# Reading a minibinder's interface with a cyanobacterial metal-binding protein

A tryptophan sits in a loop of our target, a metal-binding protein from Cyanophyceae, next to strands rich in hydrophobic side chains. Facing it is a helical minibinder of 90 residues. All structures here are models, so take every effect on binding as a prediction, never a measurement.

The target: MSKPVLFVCQSCNLSSQKDLEPPLGISLVNRLNEINSDKFVVQAIECLWMCERGCVVALCANNLPTYLFTDLPLHEIPEALVKFAELYLNSKGKFIPHSKLPQVLQSAHVARIPAIQAG

The starting binder: GHLHMSPRARDYLMAMMTAFYLQMRADPGNARNYQRAYHEELMEFIRENLSGERRSRRAMRRALRQLTSARNEREIMRIMRRIKRMMRQQ

In silico complex, binder last:
Amino acid sequence: MSKPVLFVCQSCNLSSQKDLEPPLGISLVNRLNEINSDKFVVQAIECLWMCERGCVVALCANNLPTYLFTDLPLHEIPEALVKFAELYLNSKGKFIPHSKLPQVLQSAHVARIPAIQAG
Amino acid sequence: GHLHMSPRARDYLMAMMTAFYLQMRADPGNARNYQRAYHEELMEFIRENLSGERRSRRAMRRALRQLTSARNEREIMRIMRRIKRMMRQQ
């Protein structure tokens, strides 16, 4: 099983703080790299087409669902994302109920795209 | 002509396209599989959820086909930008 990749939009800010320099997405990447284990890869990307709903992150892996988080709050997000990535990996593609998300992520908007199955 | 899709369906379409892009980036060794599978899923999704002028619906189907056939990341991002604009038209 390949490692999951946590994609972070490096250009995103919160809708209430749109003009921060550097953007909050950059700070999020840096903090995630400080606390990341070997279980997943953090990767910055330029745009996820949802910048008006920042901050934006996504988690995906081969043959697993893709989770897309928007409207992320400011506090405790890096630690919560690491906890979620571990839960995601351990779930092996099973549905993760909203109530099982780390608390701070429950306030975010979440999209779950099922794993794509070959024909 | 205008395209019509519920706000919830519109959000899901954007999420599906994003998932395609991210899986192509995260797992390029399976690119052909993602291209084929997402093409099928996206076409089925818009058949069930998109209404409006026939010309506009045809343009959306063409754009989604181009998305899943794109040669590289820059093309994917350009086409996603176009599709987002099409969904904002009134």

Binder helix 1 lies across the strands, helix 2 meets target I116, and helix 4 covers that tryptophan, W49. Each step swaps binder residues in the baseline, our best design so far.

## 1. A37→N + K84→Q

Binder A37 rests against target I116, while K84 forms a salt bridge with target E52 and hydrogen-bonds to the W49 backbone. Predicted binding is essentially unchanged. N37 keeps I116 and adds a hydrogen bond to the Q117 backbone, but Q84 only grazes W49. Gain and loss may cancel, or both may be minor.

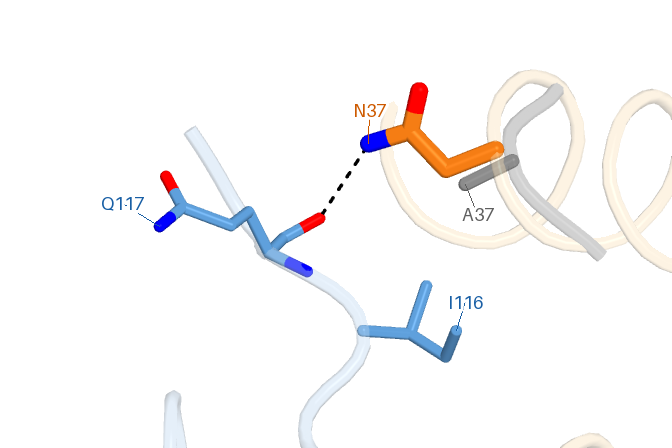
A37→N beside target I116 and Q117, with the old side chain gray, the new one orange and the target's residues blue. In every panel, a dashed line is a polar contact in that particular model; a bond that most other predictions lack is treated as absent in the text.

## 2. Y12→V + Y34→Q

Consider two binder tyrosines: Y12 leans on target I113, and Y34 hydrogen-bonds to target N62. This design ranks far worse. V12 loses steady contact, Q34 bonds to the I116 backbone instead, and binder T18 slips off target L68. Valine may be too short, though we cannot separate the swaps here.

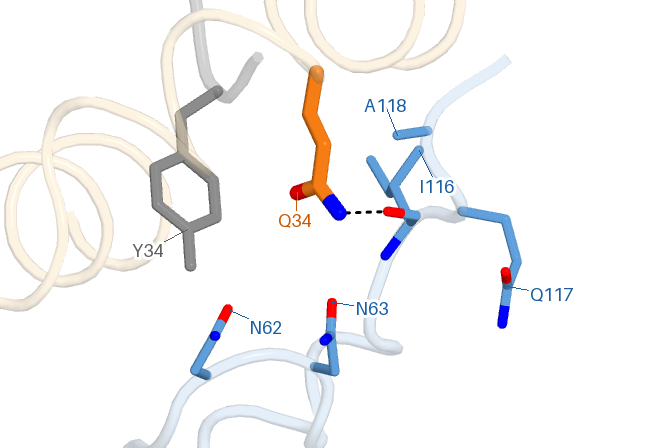
Y34→Q with target N62, N63 and I116 to A118.

## 3. Y12→M

Now Y12, the partner of target I113, changes alone. Predicted binding is reduced. Methionine merely brushes R112 and I113, suggesting that a flexible chain cannot replace the ring's broad face.

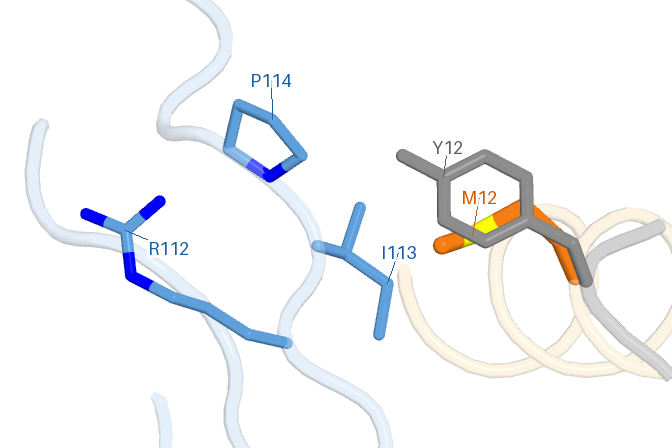
Y12→M with target R112, I113 and P114.

## 4. K84→H

We return to binder K84 and its bonds to target E52 and W49. The ranking hardly moves. Histidine gives up both and scarcely reaches W49, so these links seem dispensable, perhaps because water competes for them.

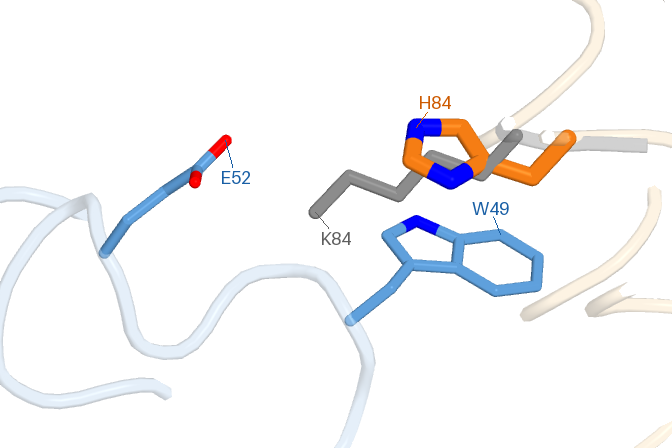
K84→H with target W49 and E52.

## 5. M77→K + M80→S

Both binder methionines lie against target W49. Replacing them leaves predicted binding about level. Lysine and serine still touch the tryptophan, and binder T18 and Y21 gain contacts with it, which may compensate.

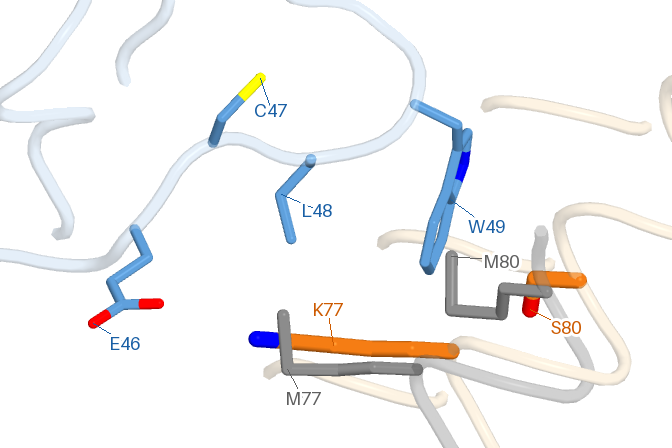
M77→K + M80→S with target E46 to W49.

## 6. R25→A + D27→E

Binder R25 stretches over target F7 and I45 and hydrogen-bonds to Q43; D27 touches target N62. The pair ranks worse. E27 retains N62, but A25 has no lasting contact, and binder A26 loses target V5. The missing arginine is the likelier cause, since its long stem can cover hydrophobic surface.

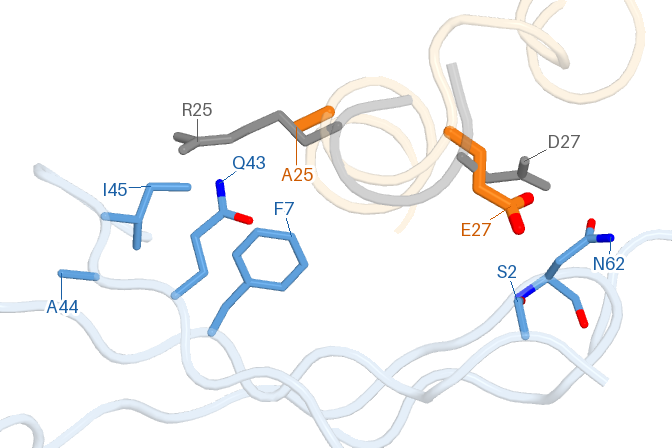
R25→A + D27→E with target S2, F7, Q43 to I45 and N62.

## 7. A15→M

Binder A15, in helix 1, sits against target I113. With methionine there, predicted binding is sharply reduced. Yet M15 reaches L68 and A111 as well as I113, so the contacts alone do not explain it. Possibly the bulk keeps the helix from seating closely.

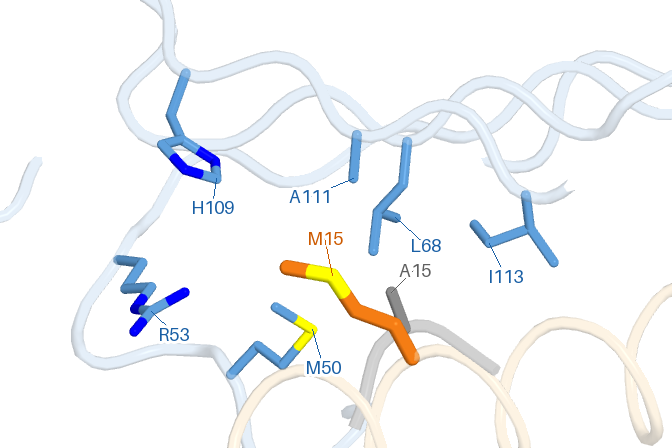
A15→M with target M50, R53, L68, H109, A111 and I113.

## 8. A26→L

Binder A26, at the end of helix 1, touches target V5 and F7. Predicted binding is improved, and this becomes the baseline. Leucine keeps those partners and reaches C60, probably filling hydrophobic space that alanine leaves open. Along the helix, binder M14 meets target M50, Y21 meets I45, and T18 trades L68 for a hydrogen bond to the L48 backbone.

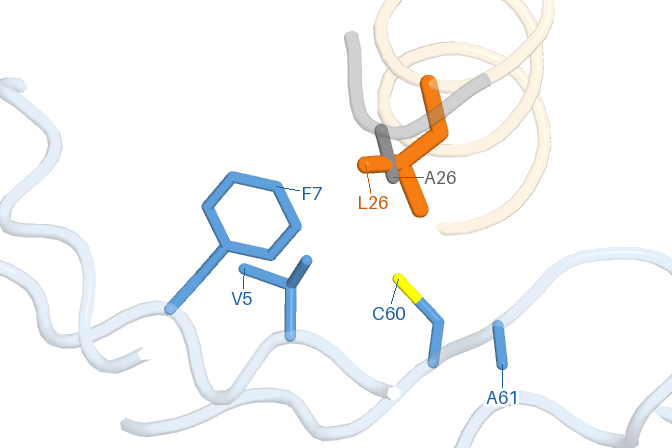
A26→L with target V5, F7, C60 and A61.

## 9. Y12→V + L26→F

Binder Y12 lies on target I113, and L26 on V5, F7 and C60. Changing both ranks far worse. V12 again loses its hold, while F26 keeps V5 but leaves F7 and C60 for A61 and N62. Either swap could contribute.

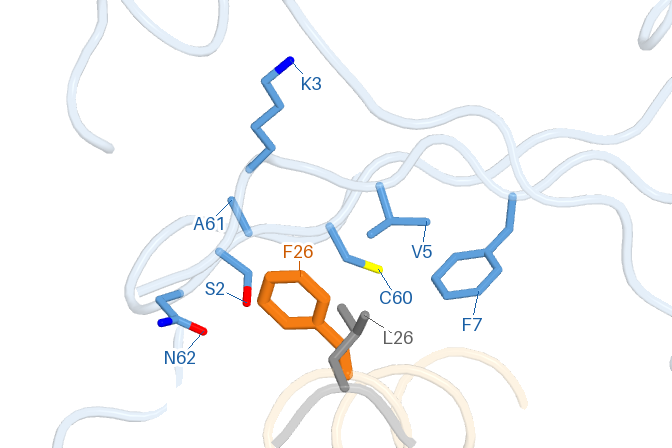
L26→F with target S2, K3, V5, F7 and C60 to N62.

## 10. L3→H + N33→F

Binder L3 has no regular partner; N33 touches target A118 and hydrogen-bonds to its backbone. Predicted binding stays much the same. H3 remains out of contact, and F33 spreads over I116, Q117 and A118, perhaps just trading a hydrogen bond for packing.

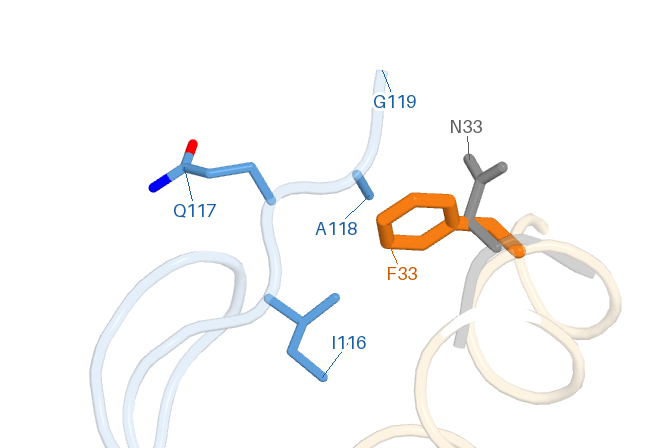
N33→F with target I116 to G119.

## 11. L26→F

This time only L26 changes, at its site on target V5, F7 and C60. The design ranks worse. The ring again shifts toward A61 and N62, and binder Q23 and R25 lose their hydrogen bonds to target A61 and Q43. A rigid ring seems to fit poorly here. The drop is smaller than in step 9, which implicates Y12→V there too.

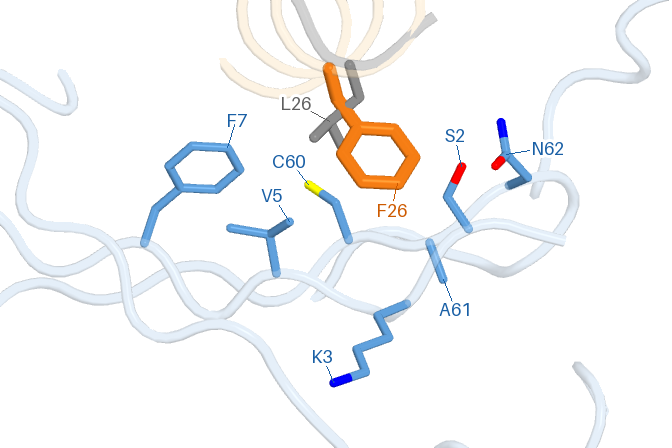
L26→F with target S2, K3, V5, F7 and C60 to N62.

## 12. T18→I + E41→M

Binder T18 hydrogen-bonds to the backbone of target L48, and E41 just skims target I116. Together the swaps improve predicted binding, and both enter the baseline. I18 nestles against L48 and L68, whereas M41 only grazes I113. Binder L26 gains target A61, and R25 loses its bond to Q43. Isoleucine is a natural match for leucines, but neither swap is tested alone, so the credit stays with the pair.

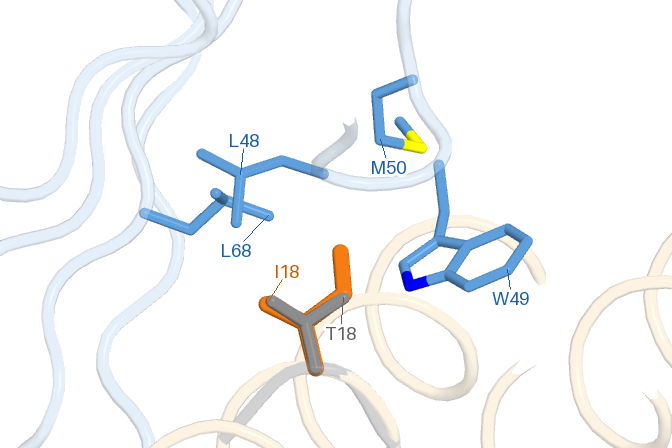
T18→I with target L48, W49, M50 and L68.

## 13. L26→M

In this baseline, L26 contacts target V5, C60 and A61. Methionine ranks about equally. It covers the same residues plus F7, and binder R25 regains its bond to Q43. The site appears to accept a medium-sized hydrophobic chain that can adapt its shape.

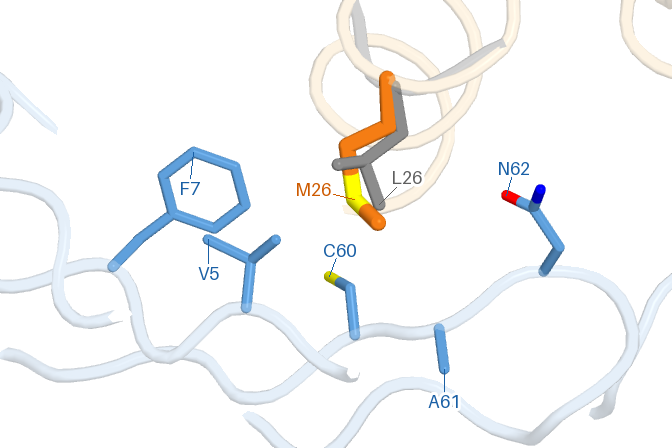
L26→M with target V5, F7 and C60 to N62.

## 14. L50→A

Binder L50 sits in a loop with no steady target contact. Predicted binding is effectively unchanged. Alanine makes none either, as we might expect away from the interface.

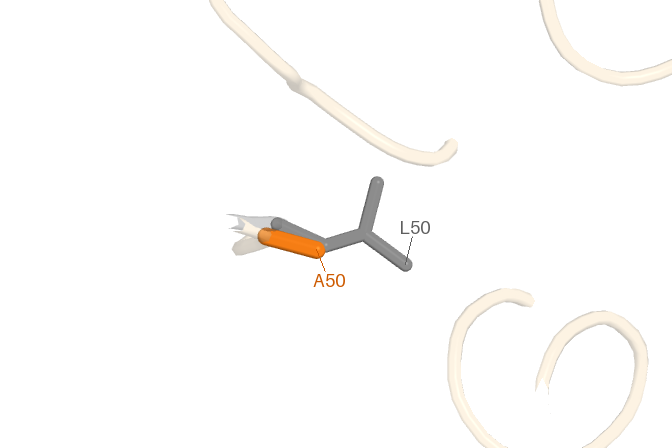
L50→A, with no target residue near enough to draw.

## 15. N33→F

Binder N33 now only brushes target I116 and A118. The swap ranks level with the baseline, or nearly so. Phenylalanine again covers I116 through A118, but this stretch near the target's chain end may be too mobile to reward it.

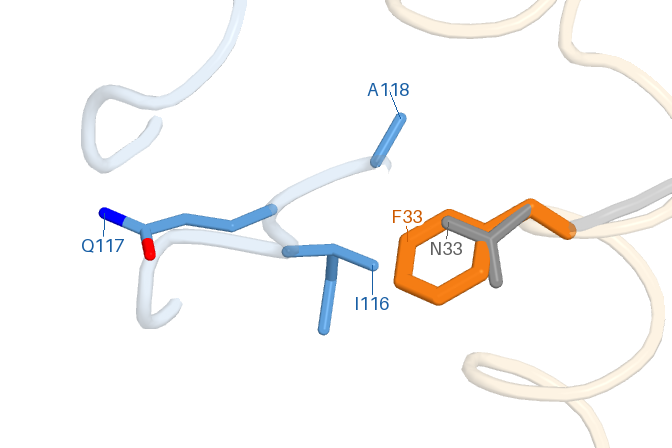
N33→F with target I116, Q117 and A118.

## 16. Y21→F

Binder Y21 rests on target I45. Removing its hydroxyl leaves predicted binding about where it was. F21 holds I45 and also meets W49, so the hydroxyl seems unnecessary.

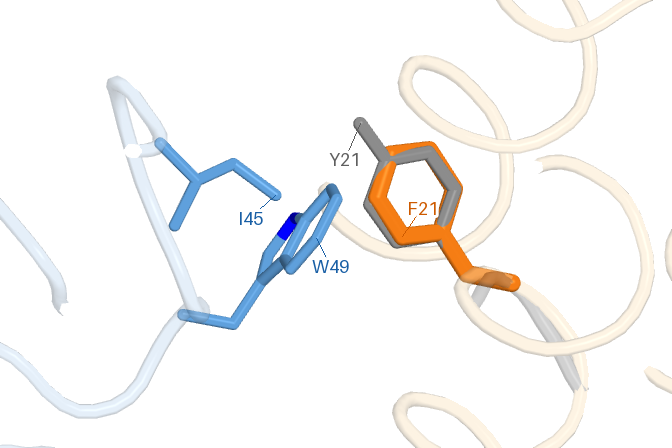
Y21→F with target I45 and W49.

## 17. D27→E

Binder D27 touches target N62 from a loop. We see no real change in rank, and glutamate keeps the contact. That points to R25→A as the trouble in step 6, although the baseline has since changed.

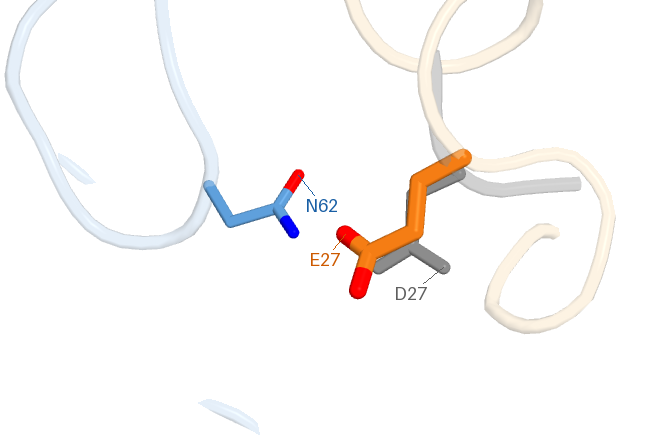
D27→E with target N62.

## What this target wants

The best design comes from step 12 and carries T18→I + A26→L + E41→M. It ranks better than the start, and its interface is predicted with confidence.

Its sequence: GHLHMSPRARDYLMAMMIAFYLQMRLDPGNARNYQRAYHEMLMEFIRENLSGERRSRRAMRRALRQLTSARNEREIMRIMRRIKRMMRQQ

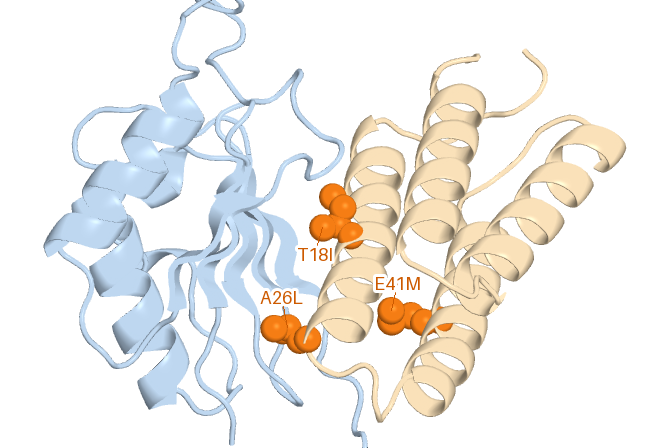
The final complex, with the target pale blue, the binder pale orange and the side chains that differ from the start as orange spheres.

The predictions favor a largely hydrophobic helix 1 fitted closely to the target's strands. Keep binder Y12 against target I113, where it also hydrogen-bonds to the R112 backbone in the final model, and keep position 15 small. Position 26 does best with leucine or methionine against target V5, C60 and A61. Isoleucine at 18, against target L48 and L68, is favored in company with M41. R25 seems worth retaining for its reach over I45.

The edges look more forgiving. Helix 4's contacts with target W49 and E52 tolerate the swaps tried, and extra packing from binder position 33 brings no predicted gain. The models argue against valine or methionine at 12, bulk at 15, phenylalanine at 26 and probably alanine at 25. On this surface, they favor side chains that fit over those that simply touch more.